A nanobody against a gammaproteobacterial RNA helicase

The starting design is a 118-residue nanobody (VHH) that sits against an RNA helicase from Gammaproteobacteria, using its CDR3 and CDR2 loops and part of its framework. Every structure and every effect on binding described here is a computed prediction, not a measurement.

The target, possibly a single domain of the helicase: MDVKSLAAWMQLELEKQGCLYQDDVVDHAIKSCAEELLRENADGNQVIGRNTLDEFKKLNSETVVWVRPDKYWRFRVPEDEEGRDARG

The starting design: QVQLVQSGGGLVQAGGSLRLSCAASVRAFILATVGWYRQAPGKQRELVADIDDDGNTNYADSGKGRFTISRDNAKNTVYLQMNRLKPEDTAVYYCHAQWGDGGSLEAWGQGTQVTVSS

This is the structural model for those sequences.
Amino acid sequence: MDVKSLAAWMQLELEKQGCLYQDDVVDHAIKSCAEELLRENADGNQVIGRNTLDEFKKLNSETVVWVRPDKYWRFRVPEDEEGRDARG
Amino acid sequence: QVQLVQSGGGLVQAGGSLRLSCAASVRAFILATVGWYRQAPGKQRELVADIDDDGNTNYADSGKGRFTISRDNAKNTVYLQMNRLKPEDTAVYYCHAQWGDGGSLEAWGQGTQVTVSS
């Protein structure tokens, strides 16, 4: 599994479920023997690497937001502020 | 690329105070979660405090009640006020900022030495 294939999986999962939690992507990468696509954040937790997230953004640049407090992606609604960052 | 500029460290006697500053030149910094981490010789780097873009703070037990983190978004700067310093606070202090999808964007400051003499 490589950067582009993990990003494609993320897009399909988001479309299927309506939301996508980062922890679930991390779990999928581990189960697919693709830990090289993960990185450790400043707190020592595993998160998705930047290259995969860059590819994922190409698939949904105007349609998806990252909900920072809850650490998941969902489709944008009219109430969302400009950009990819959302609170809820 | 984002660069974080740290200032405010140095040598201080036990019981003294220091204020650390971490400044960035980019507006995206106001969306970042910013933290101070420290690393003493032979030890792993540990979180001291962080502050999110809403101003919510989190403190590690080691500095709780003595350290205060704050942000000034007009200046793109985060501060760590350290009071009643102890020799065990001696370490290199690093600021860290994280923003973007999944926390994918990050930057570290270059580190500043804090030395607390007895």

Numbering runs sequentially along each chain and follows no antibody scheme. In the binder's CDR3, D101 lies against target K57, W73 and R84, with a hydrogen bond to W73 and a salt bridge to R84. Binder G102 and G103 make backbone hydrogen bonds to target Q22 and R39, respectively. Binder S104 and L105 rest on target R50, and S104 also meets target L53.

In CDR2, D53 forms salt bridges with target R68 and R87, and binder D54 also pairs with R87. From the framework, Y37 hydrogen-bonds to target D43, while W108 joins CDR3's H96 against target A42. Each design edits the parent sequence, meaning the best binder sequence so far.

1. What happens when L31→F, A32→E and G102→S are made together?

Prediction: The edits are tolerated, with no real gain, and the parent sequence stays. In CDR1, F31 grazes target R68 as the leucine does, and E32 settles against that arginine where alanine has no steady partner. S102 hydrogen-bonds to target Q22 and adds a backbone bond to target R39. The pose shifts, giving binder F29 a backbone bond to R68 and binder R27 a salt bridge to target E81, but also placing R27 near the like charge of target R87. Binder Y37, D54 and H96 lose their hydrogen bond, salt bridge and packing, respectively, so gains and losses may cancel.

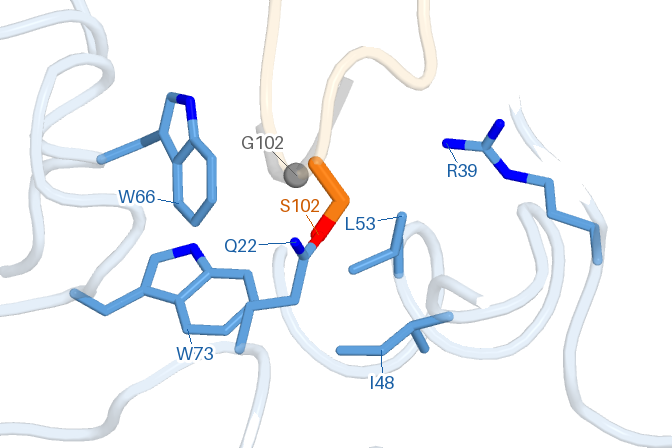
G102→S near target Q22, R39 and W73, with the old side chain gray, the new one orange and target residues blue. Only one of the repeated predictions is pictured each time, with dashes for its possible hydrogen bonds; the text follows the consensus of the predictions, so the two can differ.

2. How does the binder fare with D54→S, D101→F and G103→V?

Prediction: It is far less likely to bind, by the model, and the edits are dropped. No reliable pose emerges. The acids that pair with target R87 and R84 are gone, and a branched valine replaces the glycine bonded to target R39. Any of these could contribute.

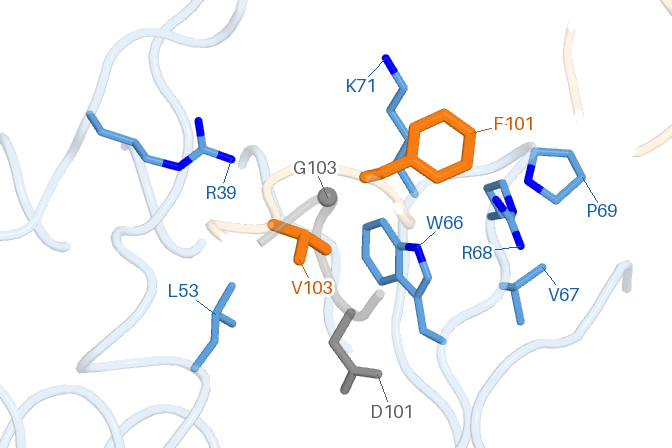
D101→F and G103→V laid onto the parent's pose, near target R39, L53 and W66.

3. What does E106→Y do in CDR3?

Prediction: The modelled interface improves, and this design becomes the parent sequence. The glutamate only brushes target R39, whereas tyrosine packs against it. An aromatic ring offers a broad surface to arginine's flat guanidinium group, which may be worth more than an opposite charge that hardly engages. The gain comes even though binder G102 loses its backbone bond to target Q22.

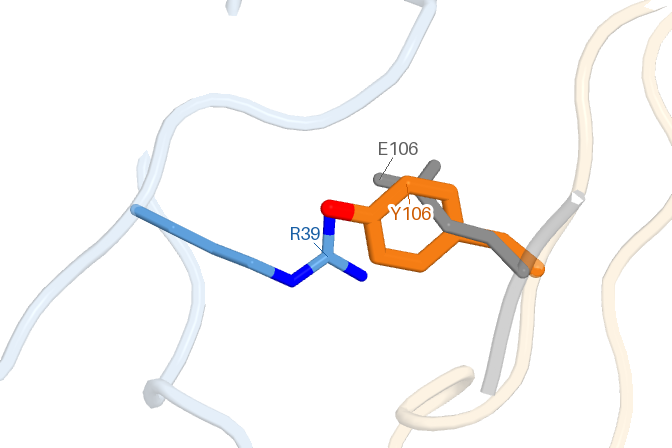
E106→Y beside target R39.

4. What about a tyrosine next door, L105→Y?

Prediction: This edit is tolerated, scoring about level with the parent sequence, and is not kept. Leucine touches target R50 only lightly in this parent, and tyrosine lies more fully against it. Closer contact with an arginine does not automatically make a better design.

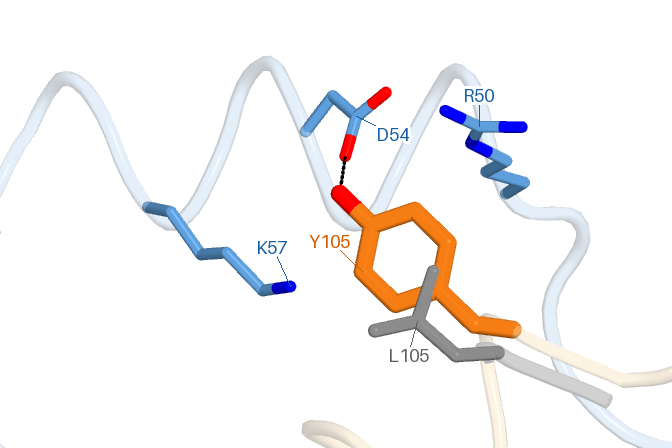
L105→Y with target R50, D54 and K57.

5. What follows from A32→K and T33→L in CDR1, with D52→S in CDR2?

Prediction: The design is expected to be a stronger binder, and all three edits join Y106 in the parent sequence. K32 reaches target D85, where alanine makes no steady contact. Binder positions 33 and 52 skim target R68 both before and after. Meanwhile, binder D53 gives up its salt bridge to R68, and S104 its packing on target L53. Lysine beside an acid is a plausible source of the gain, but no edit is tested alone.

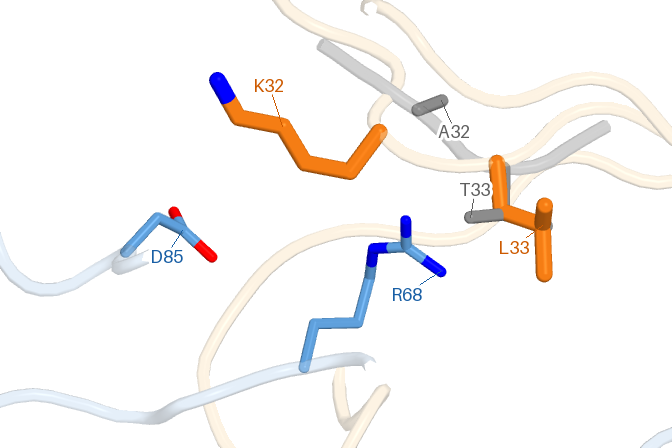
A32→K and T33→L near target R68 and D85.

6. What is the effect of D53→G in CDR2?

Prediction: It is severely damaging, and the aspartate stays. By now D53 makes only glancing contact with target R87, yet without it the binder cannot be placed with confidence. The contacts do not explain so large an effect. The charge or the shape of the loop may matter.

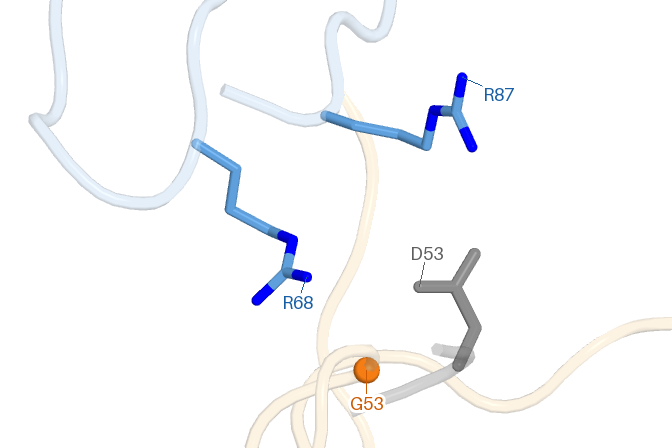
D53→G near target R68 and R87.

7. How does a longer acid, D101→E, compare?

Prediction: The modelled interface deteriorates sharply, so D101 is retained. Glutamate preserves the hydrogen bond to target W73 and the salt bridge to target R84. However, aspartate nestles against target W66, W73 and R84, while glutamate lies against target K57 and W66. The extra methylene seems to spoil a close fit even though the polar bonds survive.

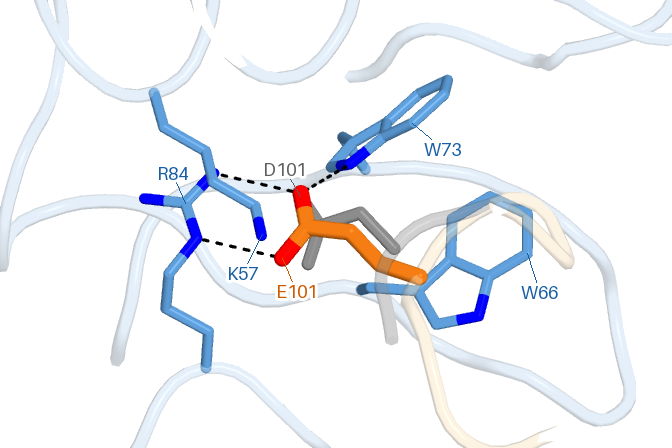
D101→E among target K57, W66, W73 and R84.

8. Where do D54→M, G103→L and S104→K lead?

Prediction: This design is far inferior by the score and is set aside. With no dependable pose, the only clues are the parent's contacts. Methionine cannot form the salt bridge to target R87, leucine adds bulk where the backbone bonds to target R39, and lysine brings positive charge toward target R50. Their effects cannot be separated.

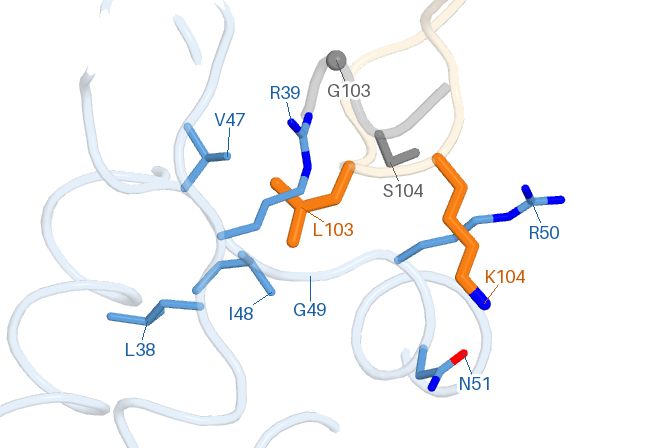
G103→L and S104→K laid onto the parent's pose, near target R39, I48 and R50.

9. What comes of exchanging a ring for an aliphatic side chain, Y106→L?

Prediction: A much weaker binder is expected, and Y106 remains. The tyrosine rests on target R39, whereas the leucine design finds no convincing placement. Hydrophobicity alone appears insufficient here, and the position may depend on tyrosine's flat ring, reach or hydroxyl.

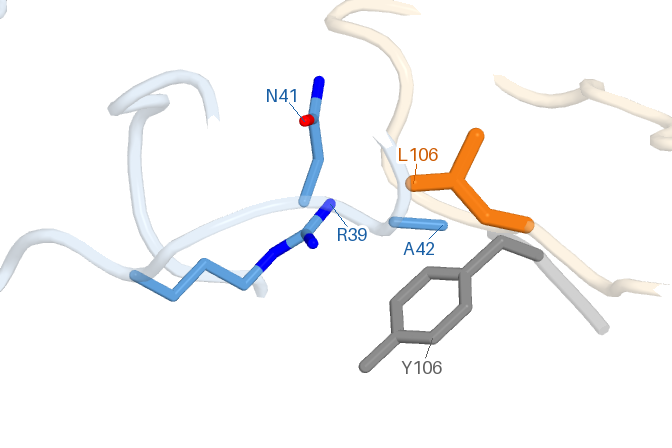
Y106→L near target R39, N41 and A42.

10. How does a small polar residue fare in D101→S?

Prediction: By the model, binding becomes far less likely, and the edit is discarded. The pose is uncertain. Serine can hydrogen-bond, but it lacks the charge that pairs with target R84, and it may be too short to reproduce aspartate's contacts with target W66 and W73.

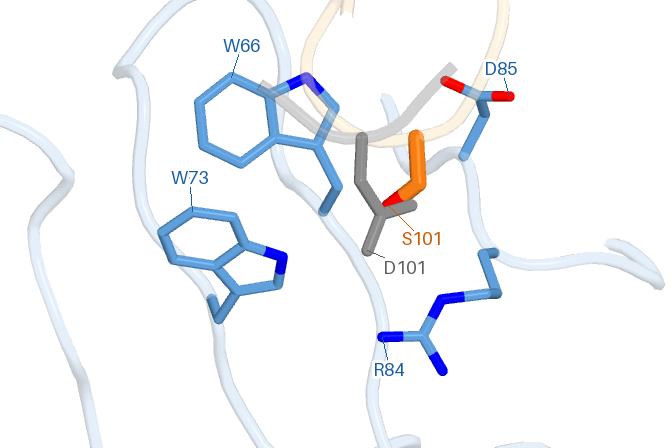
D101→S laid onto the parent's pose, near target W66, W73 and R84.

11. What happens with K32→Y, D54→E and L105→D?

Prediction: The modelled interface deteriorates greatly, and the parent sequence stands. In a shifted pose, Y32 merely grazes target R68, where lysine had packed on target D85. E54 has no steady partner, so the salt bridge to target R87 is lost despite the conserved charge. Position 105 trades packing on target R50 for a salt bridge to target K57, and binder G100 gains a backbone bond to D85. Binder R45, S104 and Y106 lose their holds on the target's A42 backbone, R50 and R39, respectively. The new bonds apparently cannot repay such widespread losses.

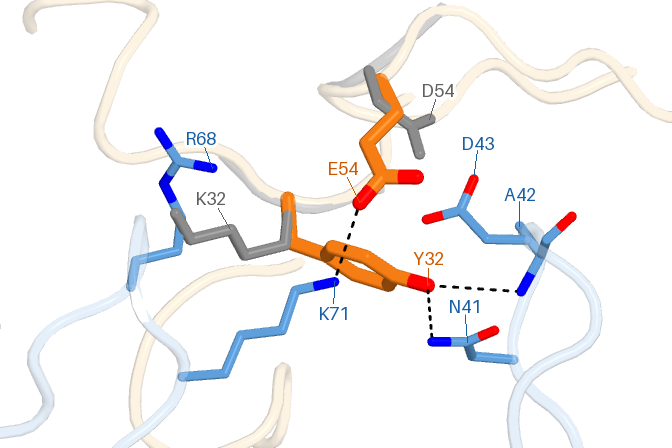
K32→Y and D54→E, with the old binder laid onto the new pose and target A42, D43, R68 and K71 drawn.

12. What do D54→G, G102→D and Y106→F do in combination?

Prediction: They are highly damaging, and none is carried forward. No trustworthy pose results. The design removes the acid paired with target R87, puts a charge near target L53, W66 and W73, and takes the hydroxyl off the ring that meets target R39. Whether phenylalanine alone would serve at 106 remains open.

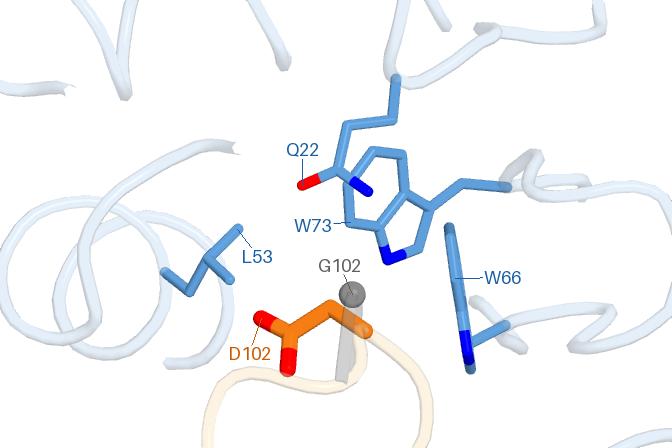
G102→D laid onto the parent's pose, among target Q22, L53, W66 and W73.

13. How does CDR2 respond to D53→Q?

Prediction: The design is expected to be a far weaker binder and is not adopted. Aspartate's light contact with target R87 again offers little explanation, and the new pose is unresolved. Since glutamine and glycine both fare badly, glycine's flexibility cannot be the shared cause. Loss of negative charge near the target's arginines would fit both.

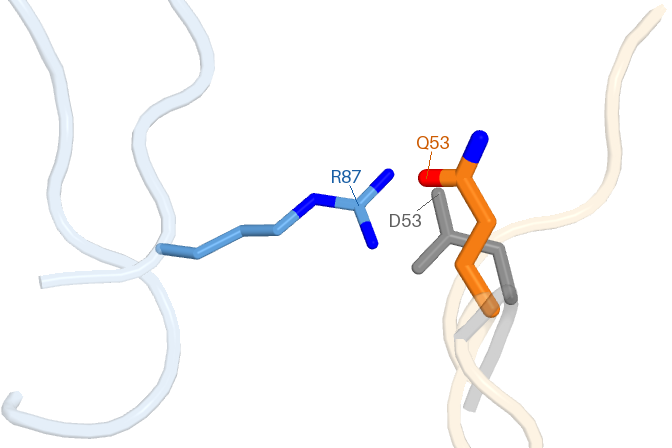
D53→Q laid onto the parent's pose, beside target R87.

14. What if an acid becomes its amide, D101→N?

Prediction: The score marks this design as greatly inferior, and aspartate keeps its place. Asparagine is nearly the same size and can hydrogen-bond, yet it yields no credible pose. It cannot form the salt bridge to target R84. Taken with the glutamate and serine results, this suggests that the site beside target W66 and W73 needs both negative charge and a short reach.

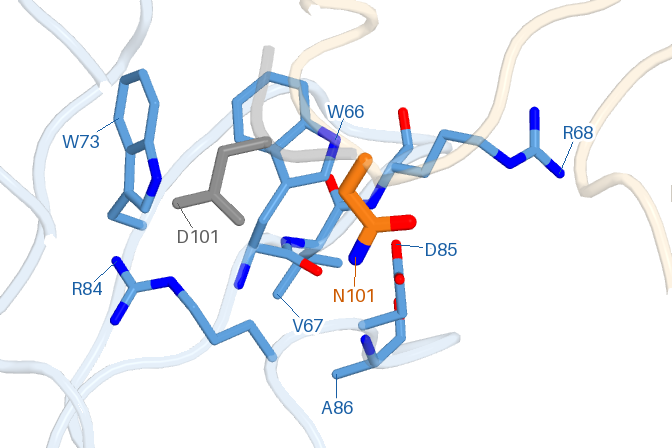
D101→N laid onto the parent's pose, near target W66, W73 and R84.

15. What does lengthening a polar side chain, S104→Q, bring?

Prediction: The design is less likely to bind, by the model, so serine stays. Glutamine keeps serine's packing on target R50 and adds target L53, while binder R45 gains packing on target A42. These added contacts do not account for the decline, though confining a longer, flexible side chain may carry a cost.

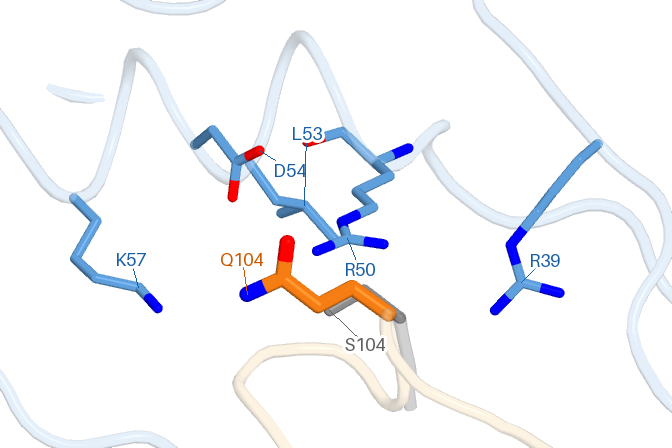
S104→Q near target R39, R50 and L53.

16. How do D53→F, D54→A and L105→S play out?

Prediction: The combination is strongly damaging and leaves the parent sequence unchanged. The model cannot settle on a pose. CDR2 loses its neighbouring acids near target R87, and serine offers target R50 less surface than leucine does. The single edits at binder position 53 suggest that losing that aspartate could be enough.

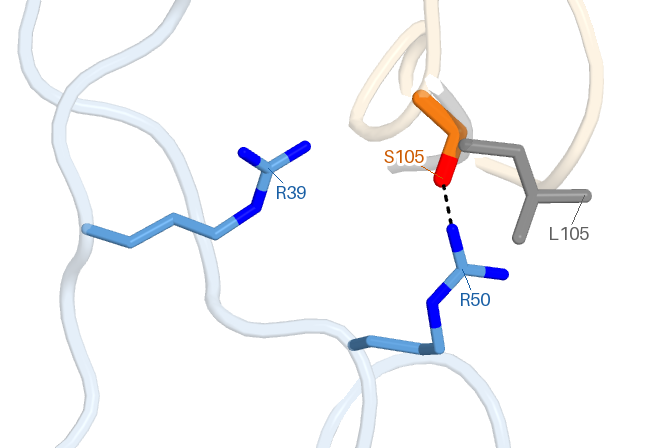
L105→S near target R39 and R50.

17. What is the result of G102→R in CDR3?

Prediction: A much weaker binder is expected, and the glycine is kept. G102 lightly touches target Q22, R39, L53, W66 and W73, while the arginine design has no well-defined pose. Light contact on so many sides suggests a confined space. It may admit serine, as in the first design, but leave too little room for a long, charged side chain.

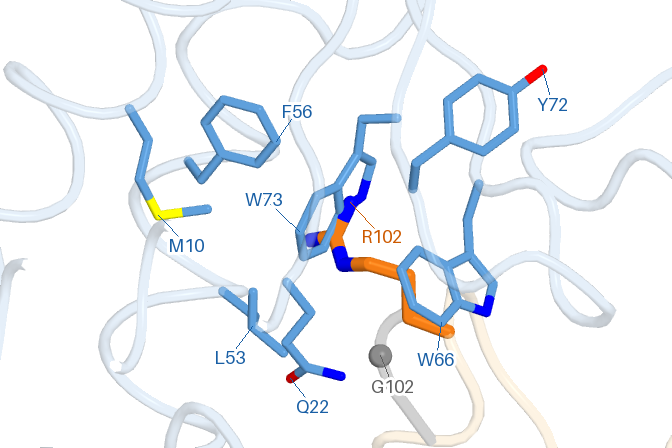
G102→R laid onto the parent's pose, among target Q22, L53, W66 and W73.

The best design overall is design 5, which carries A32→K, T33→L, D52→S and E106→Y. It is far superior to the starting design by the score, and its interface is predicted with moderate confidence.

Its sequence: QVQLVQSGGGLVQAGGSLRLSCAASVRAFILKLVGWYRQAPGKQRELVADISDDGNTNYADSGKGRFTISRDNAKNTVYLQMNRLKPEDTAVYYCHAQWGDGGSLYAWGQGTQVTVSS

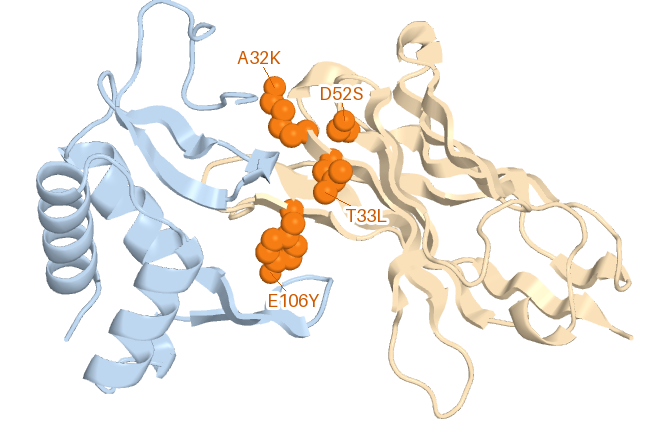
The whole final complex, with the target pale blue, the binder pale orange and side chains that differ from the start as orange spheres.

What, then, does this target want from a binder? The predictions favor acids and packing surfaces matched to its arginines. The clearest preference is for aspartate at binder position 101, against target W66, W73 and R84. Tyrosine is favored at 106, on target R39, and aspartate at 53 despite its slight contact. Binder D54 pairs with target R87 and looks worth keeping, although it is only ever edited alongside other residues. Likewise, K32 beside target D85 is supported only together with binder L33 and S52.

Around these positions, the predictions favor small residues at binder 102 to 104, and accept leucine or tyrosine at 105 against target R50. Binder Y37, R45, H96 and W108 hold the target's A42 and D43 loop, though no edit tests them. The changes to avoid are neutralizing binder D53 or D101, lengthening D101, replacing Y106 with leucine, and crowding the glycine-rich stretch of CDR3.